# A minibinder against an HTH MerR-type domain

The surface this binder covers is a mostly helical patch of a bacterial HTH merR-type domain-containing protein. Aromatic and aliphatic side chains form its middle, with lysine, arginine and glutamine around the edge.

Target sequence: MPETGQNNHDRLEPIPNKRYFTIGEVARLCDLKTHVLRYWEQEFDQIAPVKRSNRRYYQRQDVLVIRQIRSLLHEQGYTISGARQWLSGEQAGDDSARYKQLVRQTITELEDILANLKSF

Starting binder, 63 residues: HLSPREMALVFVEDVKEAIKNGHTFEEFRQEFIKDFQGMIPPKYLQEILAYIREIYNYLKANQ

Structure prediction before any mutation:
């Protein structure tokens, strides 16, 4: 029974159904150290924590984006620069900004479905 | 792109946690290198760590 038969994101915890997460919770849900996550925040504009009561919190979409970044870097072999370009190509508008938004939304929904299936 | 000094300041809370847990700077440094080797260019990484050492020493002295 190799644990890698389902790779690392199969071993990730289900994302709880709540609106806000602390950095410690996000790190645990993504199997990352907090300082790695702090560095990724500087490199990836798509990680967008919100401030509430003078504290920094992450939303569910941030957890999903961070898991995407983890896959790009650790499973697909991208560099930080390559992963930034990959994510910017999905989001940054040239003449197809509307199409790219639709693709991004679709990817997010598929990742939610996969996460739910893996919890069963 | 953050300067090495600005980037080192991003990690202040992690340094505080390491001090609270009784880790030496060298223990923190080894884990930092392990986690960022191959991700952060080596020259930039070493410059960041030089500023983190200063942050560690300051926070340790004011513990």
């Amino acid at each position: 029974m190799p644990e890698t038969g389902q790779n690392n994101h199969d071993r990730l915890e289900p994302i709880p159904n709540k609106r806000y997460f602390t950095i410690g919770e996000v790190a645990r849900l993504c199997d990352l150290k907090t300082h790695v996550l702090r560095y990724w925040e500087q490199e990836f504009d798509q990680i967008a924590p919100v401030k509430r009561s003078n504290r920094r919190y992450y939303q569910r979409q941030d957890v999903l984006v961070i898991r995407q970044i983890r896959s790009l870097l650790h499973e697909q072999g991208y560099t930080i620069s390559g992963a930034r370009q990959w994510l910017s190509g999905e989001q940054a508008g040239d003449d197809s900004a509307r199409y790219k938004q639709l693709v991004r939304q679709t990817i997010t929904e598929l990742e939610d479905i996969l996460a739910n299936l893996k919890s069963f | 792109h953050l300067s090495p000094r600005e980037m080192a300041l991003v990690f202040v809370e992690d340094v505080k946690e390491a001090i609270k847990n009784g880790h030496t700077f060298e223990e923190f440094r080894q884990e930092f290198i392990k986690d960022f080797q191959g991700m952060i260019p080596p020259k930039y990484l070493q410059e960041i760590l030089a500023y983190i050492r200063e942050i560690y020493n300051y926070l340790k002295a004011n513990q």

The structures and outcomes here are all computational predictions, and no effect on binding has been measured by experiment. At the outset, the binder's first two helices and the loop after them meet target H35 and Y39, while binder acids pair with target K33 and R38. Each design makes its substitutions in the best design so far, initially the starting binder, and is compared with it.

## The N-terminus and the edges of the interface

H1W is expected to hurt binding badly. Binder H1, at the tip of the chain, only grazes target R84, and with tryptophan there the binder has no reliable modeled placement. So light a contact does little to explain the loss.

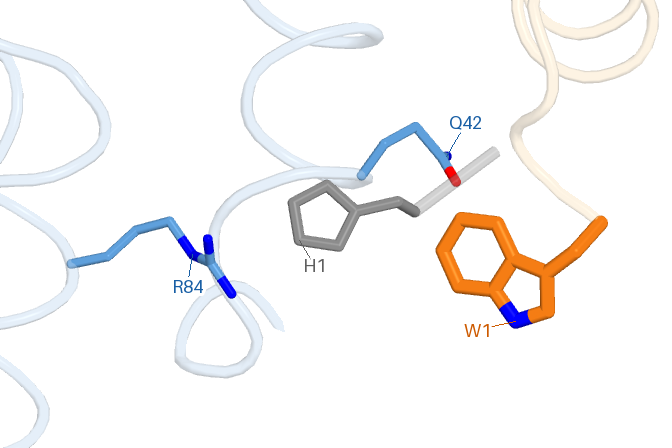
H1W overlaid on the earlier pose near target Q42 and R84, with the old side chain gray, the new one orange and target residues blue. Throughout, dashed lines are the polar contacts of just the one model drawn; a bond that most other predictions lack is treated as absent in the text.

Y44W with N57D is also expected to hurt greatly. These substitutions enlarge an aromatic ring and add a negative charge in binder helix 3, and the docking becomes uncertain. Neither original residue touches the target consistently, so the contacts offer no explanation.

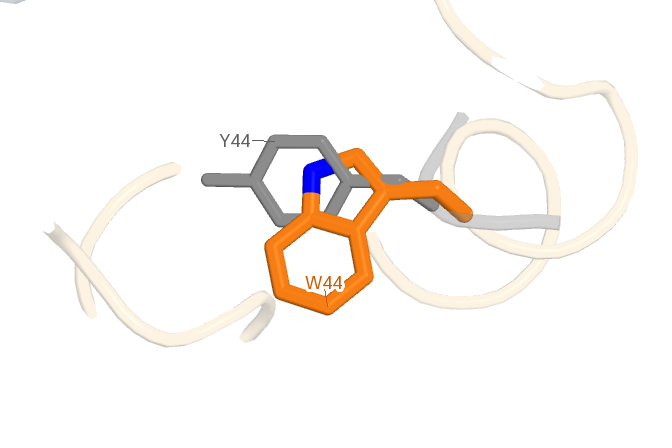
Y44W overlaid on the earlier pose, with no target residue near enough to draw.

Combining L2S and I40F should hurt considerably. Binder L2 rests against target Q42, and binder I40 against target Y39, both from loops. Serine removes nonpolar surface and phenylalanine demands more room; either could account for the variant's failure to settle on the target.

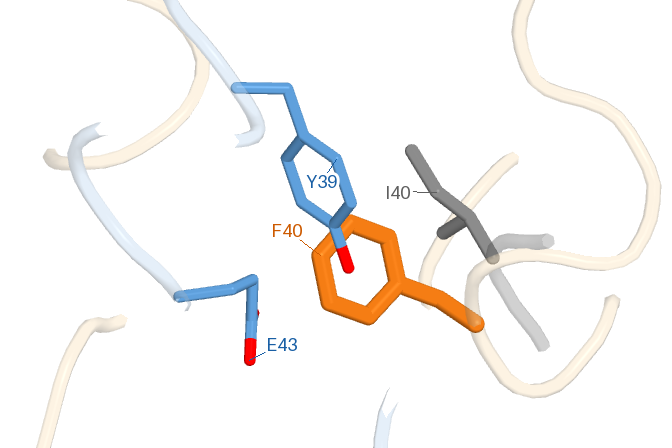
I40F overlaid on the earlier pose beside target Y39 and E43.

## Helix 1 and the aromatic center

For V10Y with E13I, the expectation is that binding is badly hurt. In helix 1, binder V10 lies against target R38 and Q42, and binder E13 against that same arginine. No dependable pose remains. Tyrosine may crowd the site, or isoleucine may suit a positive neighbor less well than glutamate does.

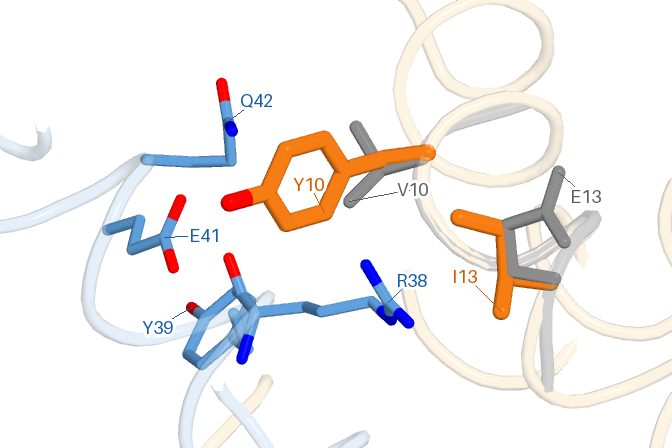
V10Y and E13I overlaid on the earlier pose among target R38, Y39, E41 and Q42.

L2Y alone is expected to hurt severely. Binder leucine packs against target Q42, whereas the tyrosine variant cannot be placed with confidence. A broad, rigid ring may fit this edge less well than a branched aliphatic side chain.

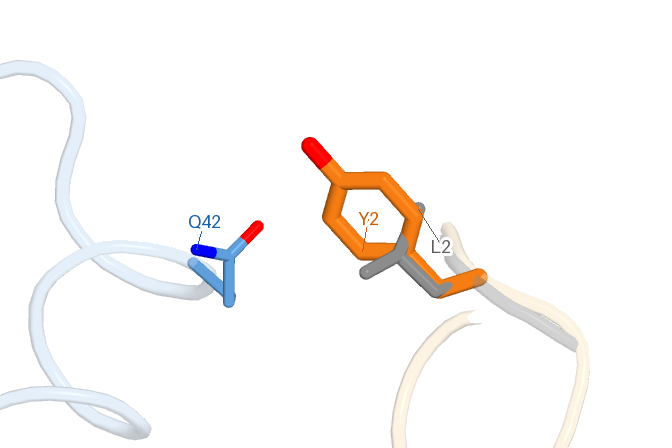
L2Y overlaid on the earlier pose next to target Q42.

Together, F11Y and F36W are expected to hurt a great deal. The two binder phenylalanines, from helices 1 and 2, both meet target H35 and Y39, and binder F36 also reaches target V36. Enlarging both leaves the docking unresolved, perhaps because this shared surface has little spare room.

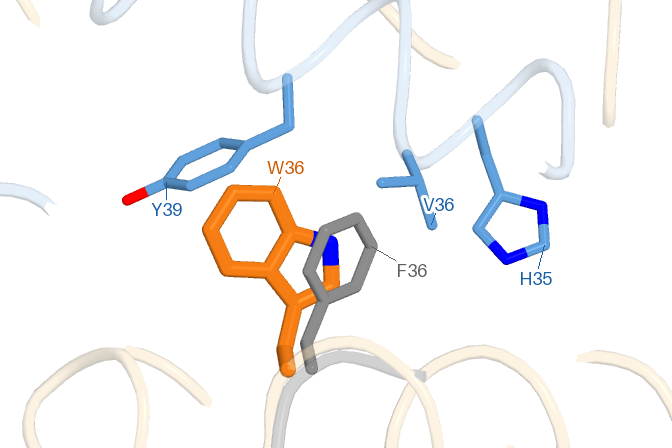
F36W overlaid on the earlier pose against target H35, V36 and Y39.

D35L with F36L should likewise hurt heavily. Binder D35, in helix 2, forms a salt bridge with target K33 and a hydrogen bond to target H35. Leucine can make neither, and at binder position 36 it replaces a flat aromatic face. The model finds no convincing arrangement, but the blame cannot be divided.

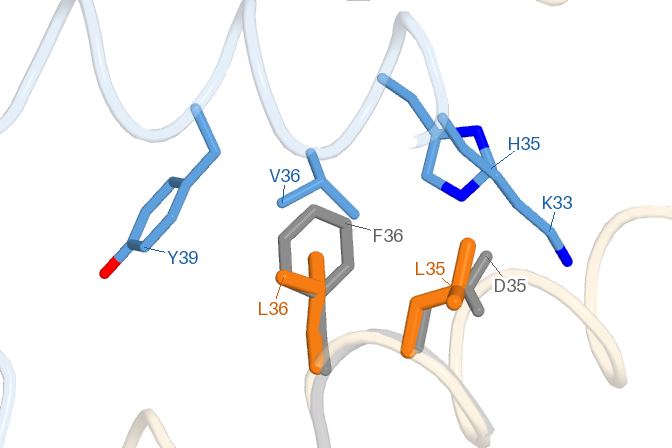
D35L and F36L overlaid on the earlier pose near target K33, H35, V36 and Y39.

Making V10A and I40V is expected to hurt substantially. Both trim nonpolar binder side chains, the first facing target R38 and Q42, the second facing target Y39. The binder's position becomes uncertain, plausibly because one or both shorter residues no longer fill their space.

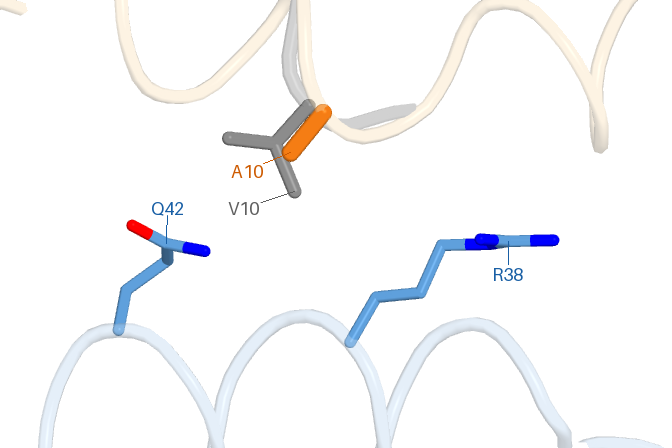
V10A overlaid on the earlier pose beside target R38 and Q42.

L2E is expected to hurt sharply. A charged side chain replaces the binder leucine lying on target Q42, and no trustworthy pose emerges. Taken with the tyrosine and serine variants, this suggests a preference for medium-sized aliphatic packing here.

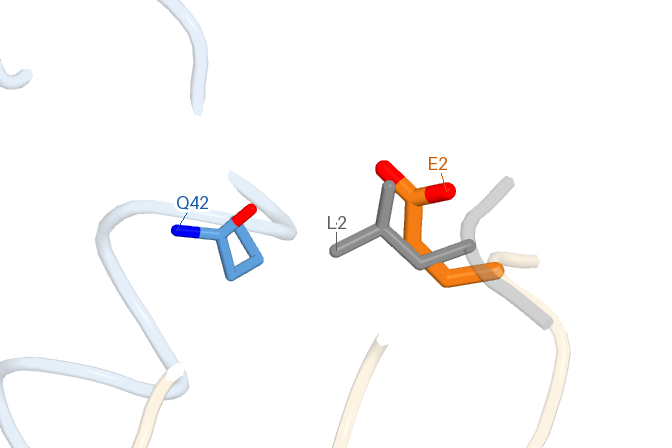
L2E beside target Q42.

## Helix 2, the following loop and the H35–R38 face

I33V with P41D is expected to help greatly, and this becomes the best design so far. Neither binder position, in helix 2 and the following loop, holds a steady target contact before or after. Binder D35 even stops packing against target K33, though their salt bridge stays.

The contacts therefore do not explain the gain. Aspartate just ahead of a helix can stabilize its first turn, and valine could alter internal packing, but these are conjectures, and neither substitution is tested alone. Both are carried forward.

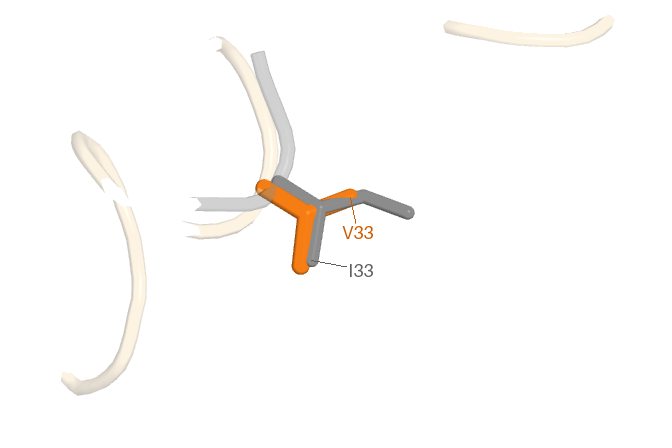
I33V, with no target residue close enough to appear.

Adding D14H and F36H is expected to hurt markedly. Binder D14, in helix 1, hydrogen-bonds to target T34, touches target H35 and forms a salt bridge with target R38. Histidine removes that negative charge and, at binder position 36, makes the ring facing target H35, V36 and Y39 more polar. Either could explain the loss of a defined pose.

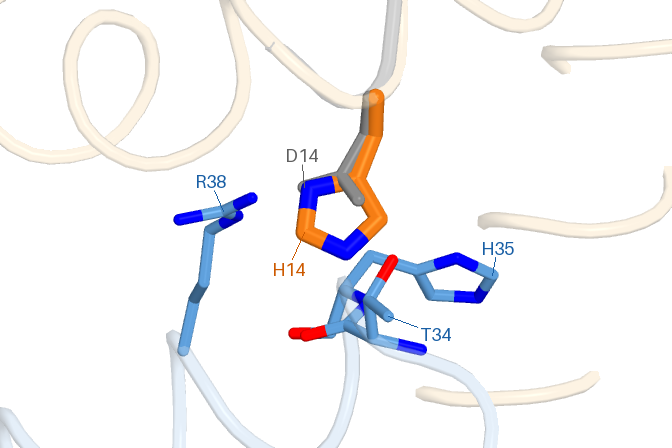
D14H overlaid on the earlier pose near target T34, H35 and R38.

On its own, F11Y should hurt severely. Binder F11 now sits against target H35, R38 and Y39, and adding just a hydroxyl leaves no credible docking. The site may lack either room or a hydrogen-bond partner for that group.

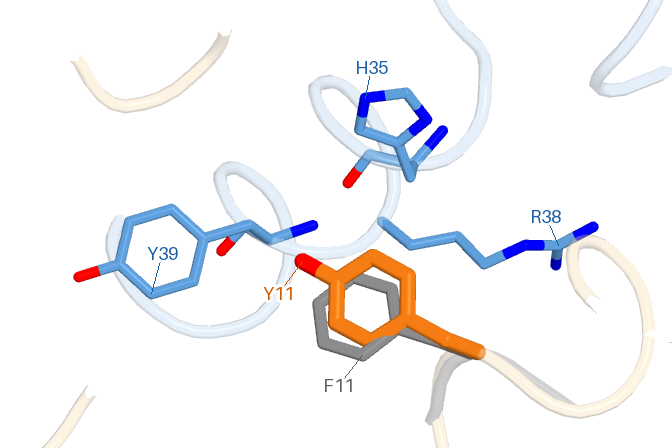
F11Y overlaid on the earlier pose among target H35, R38 and Y39.

The pair F11T and D14H is expected to hurt badly too. Threonine gives up the binder ring lying on target H35, R38 and Y39, while histidine gives up the charge pairing with target R38. The placement is again unreliable. Because D14H only appears in pairs, its own cost is unknown.

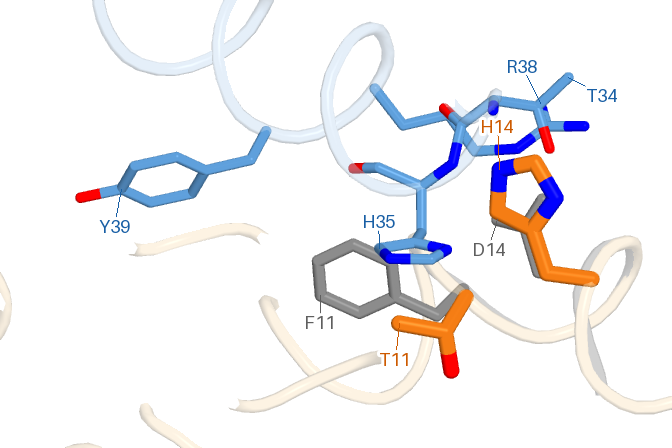
D14H and F11T overlaid on the earlier pose near target T34, H35, R38 and Y39.

D35G is expected to help, and it joins I33V and P41D in the best design so far. Binder position 35 loses its salt bridge to target K33 and its hydrogen bond to target H35; glycine merely brushes those residues and target V36. Binder D14 also loses its hydrogen bond to target T34 and its packing on target H35 and R38.

In exchange, the backbone of binder F32 hydrogen-bonds to target H35, and binder M39 reaches target R70 and L73. Removing the side chain seems to let this segment seat more snugly, which may outweigh both the lost contacts and glycine's usual cost in a helix.

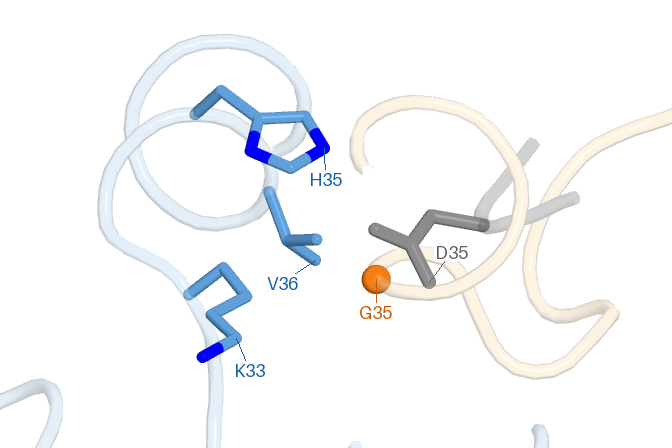
D35G beside target K33, H35 and V36.

## Around target Y39 and H35

Y44W, this time alone, is expected to hurt greatly. Binder Y44 in helix 3 now leans on target Y39, and the tryptophan variant has no secure placement. The larger ring may disturb that contact or the binder's own packing; the latter would also fit the earlier Y44W design, where tyrosine had no steady target contact.

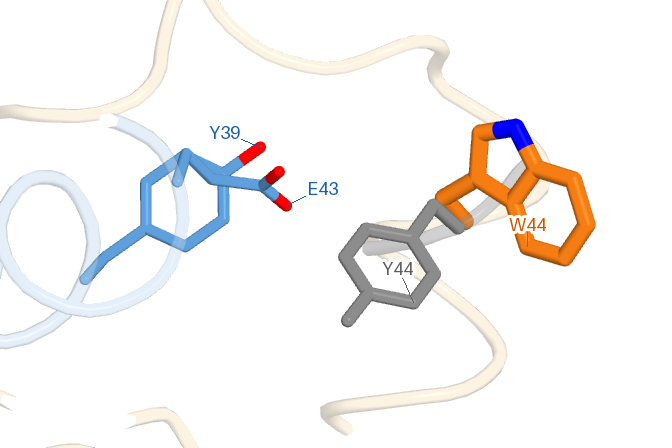
Y44W overlaid on the earlier pose near target Y39 and E43.

Q37Y with I40V should hurt considerably. Binder Q37, in the loop, skims target D31, L32, R70 and H74, whereas tyrosine finds no steady partner. Valine at binder position 40 still meets target Y39, but the pose shifts and binder M39 leaves target R70. Either substitution might unseat the loop.

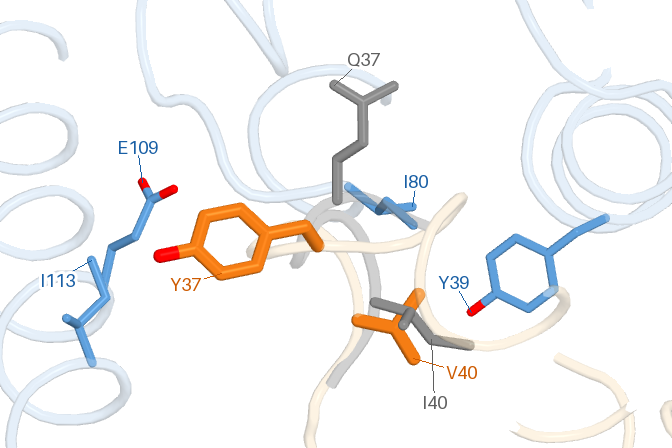
Q37Y and I40V, with the old binder laid onto the new pose and target Y39, I80, E109 and I113 drawn.

With G35A, binding is expected to be badly hurt. Alanine only grazes target H35 and V36. Binder F11 regains target R38, and binder D14 hydrogen-bonds to target T34 and the backbone of target H35. However, the bond from binder F32 to target H35 disappears, as does the packing of binder M39 on target R70 and L73. Those contacts are also absent with aspartate, suggesting that even a methyl group blocks the seating glycine allows.

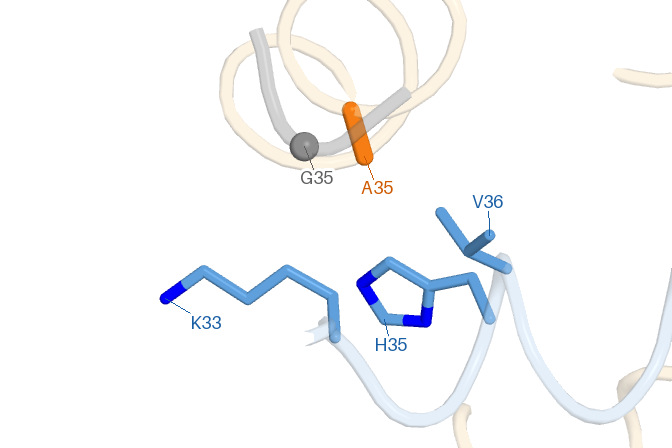
G35A beside target K33, H35 and V36.

Q37G with R53E is expected to hurt heavily. Glycine drops the faint contacts of binder Q37 with target D31, L32, R70 and H74, while binder position 53 in helix 3 has no steady target contact with either charge. A looser loop or altered internal charge pairing is possible, but the contacts do not settle it.

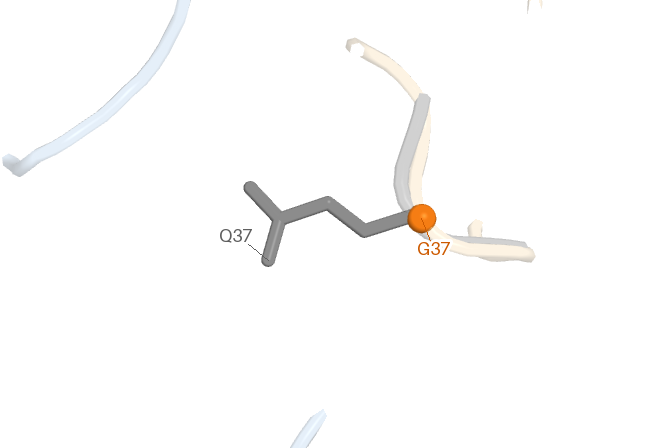
Q37G, with the old binder laid onto the new pose and no target residue near enough to draw.

## What this target wants from a binder

The best design overall carries I33V, D35G and P41D. Its interface is modeled with confidence, and it is predicted to bind far better than the starting binder.

Final binder: HLSPREMALVFVEDVKEAIKNGHTFEEFRQEFVKGFQGMIDPKYLQEILAYIREIYNYLKANQ

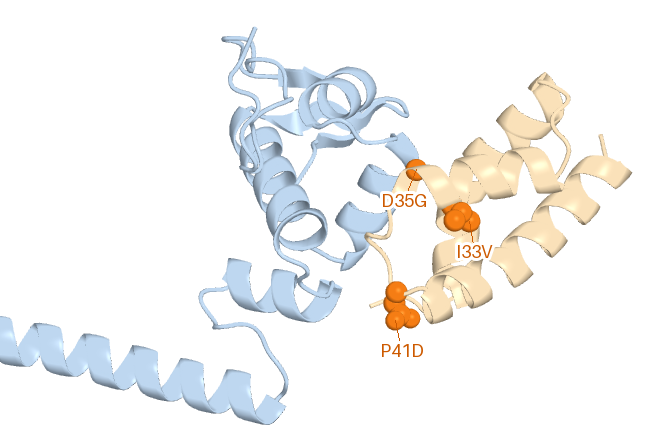
The final complex, with the target pale blue, the binder pale orange and side chains that differ from the start as orange spheres.

The predictions favor a close, largely nonpolar fit around target H35, V36 and Y39. Binder F11, F32 and F36 meet target H35, and binder M7, F36, I40 and Y44 surround target Y39. Glycine at binder position 35 appears to allow both the backbone hydrogen bond from binder F32 and the reach of binder M39, whose flexible side chain lies against target W40, R70, L73 and H74.

At the edges, the models favor keeping aliphatic binder L2 and V10 against target Q42 and acidic binder D14 opposite target R38, although the evidence for positions 10 and 14 comes only from paired substitutions. Binder V33 and D41 are favored together despite having no steady target contact.

The clearest things to avoid, on these predictions, are tryptophan at binder position 1 or 44, tyrosine or glutamate at 2, a hydroxyl on the ring at 11, and even a small side chain at 35. Every design that alters binder F36, Q37 or I40 also fares much worse, though always alongside another substitution.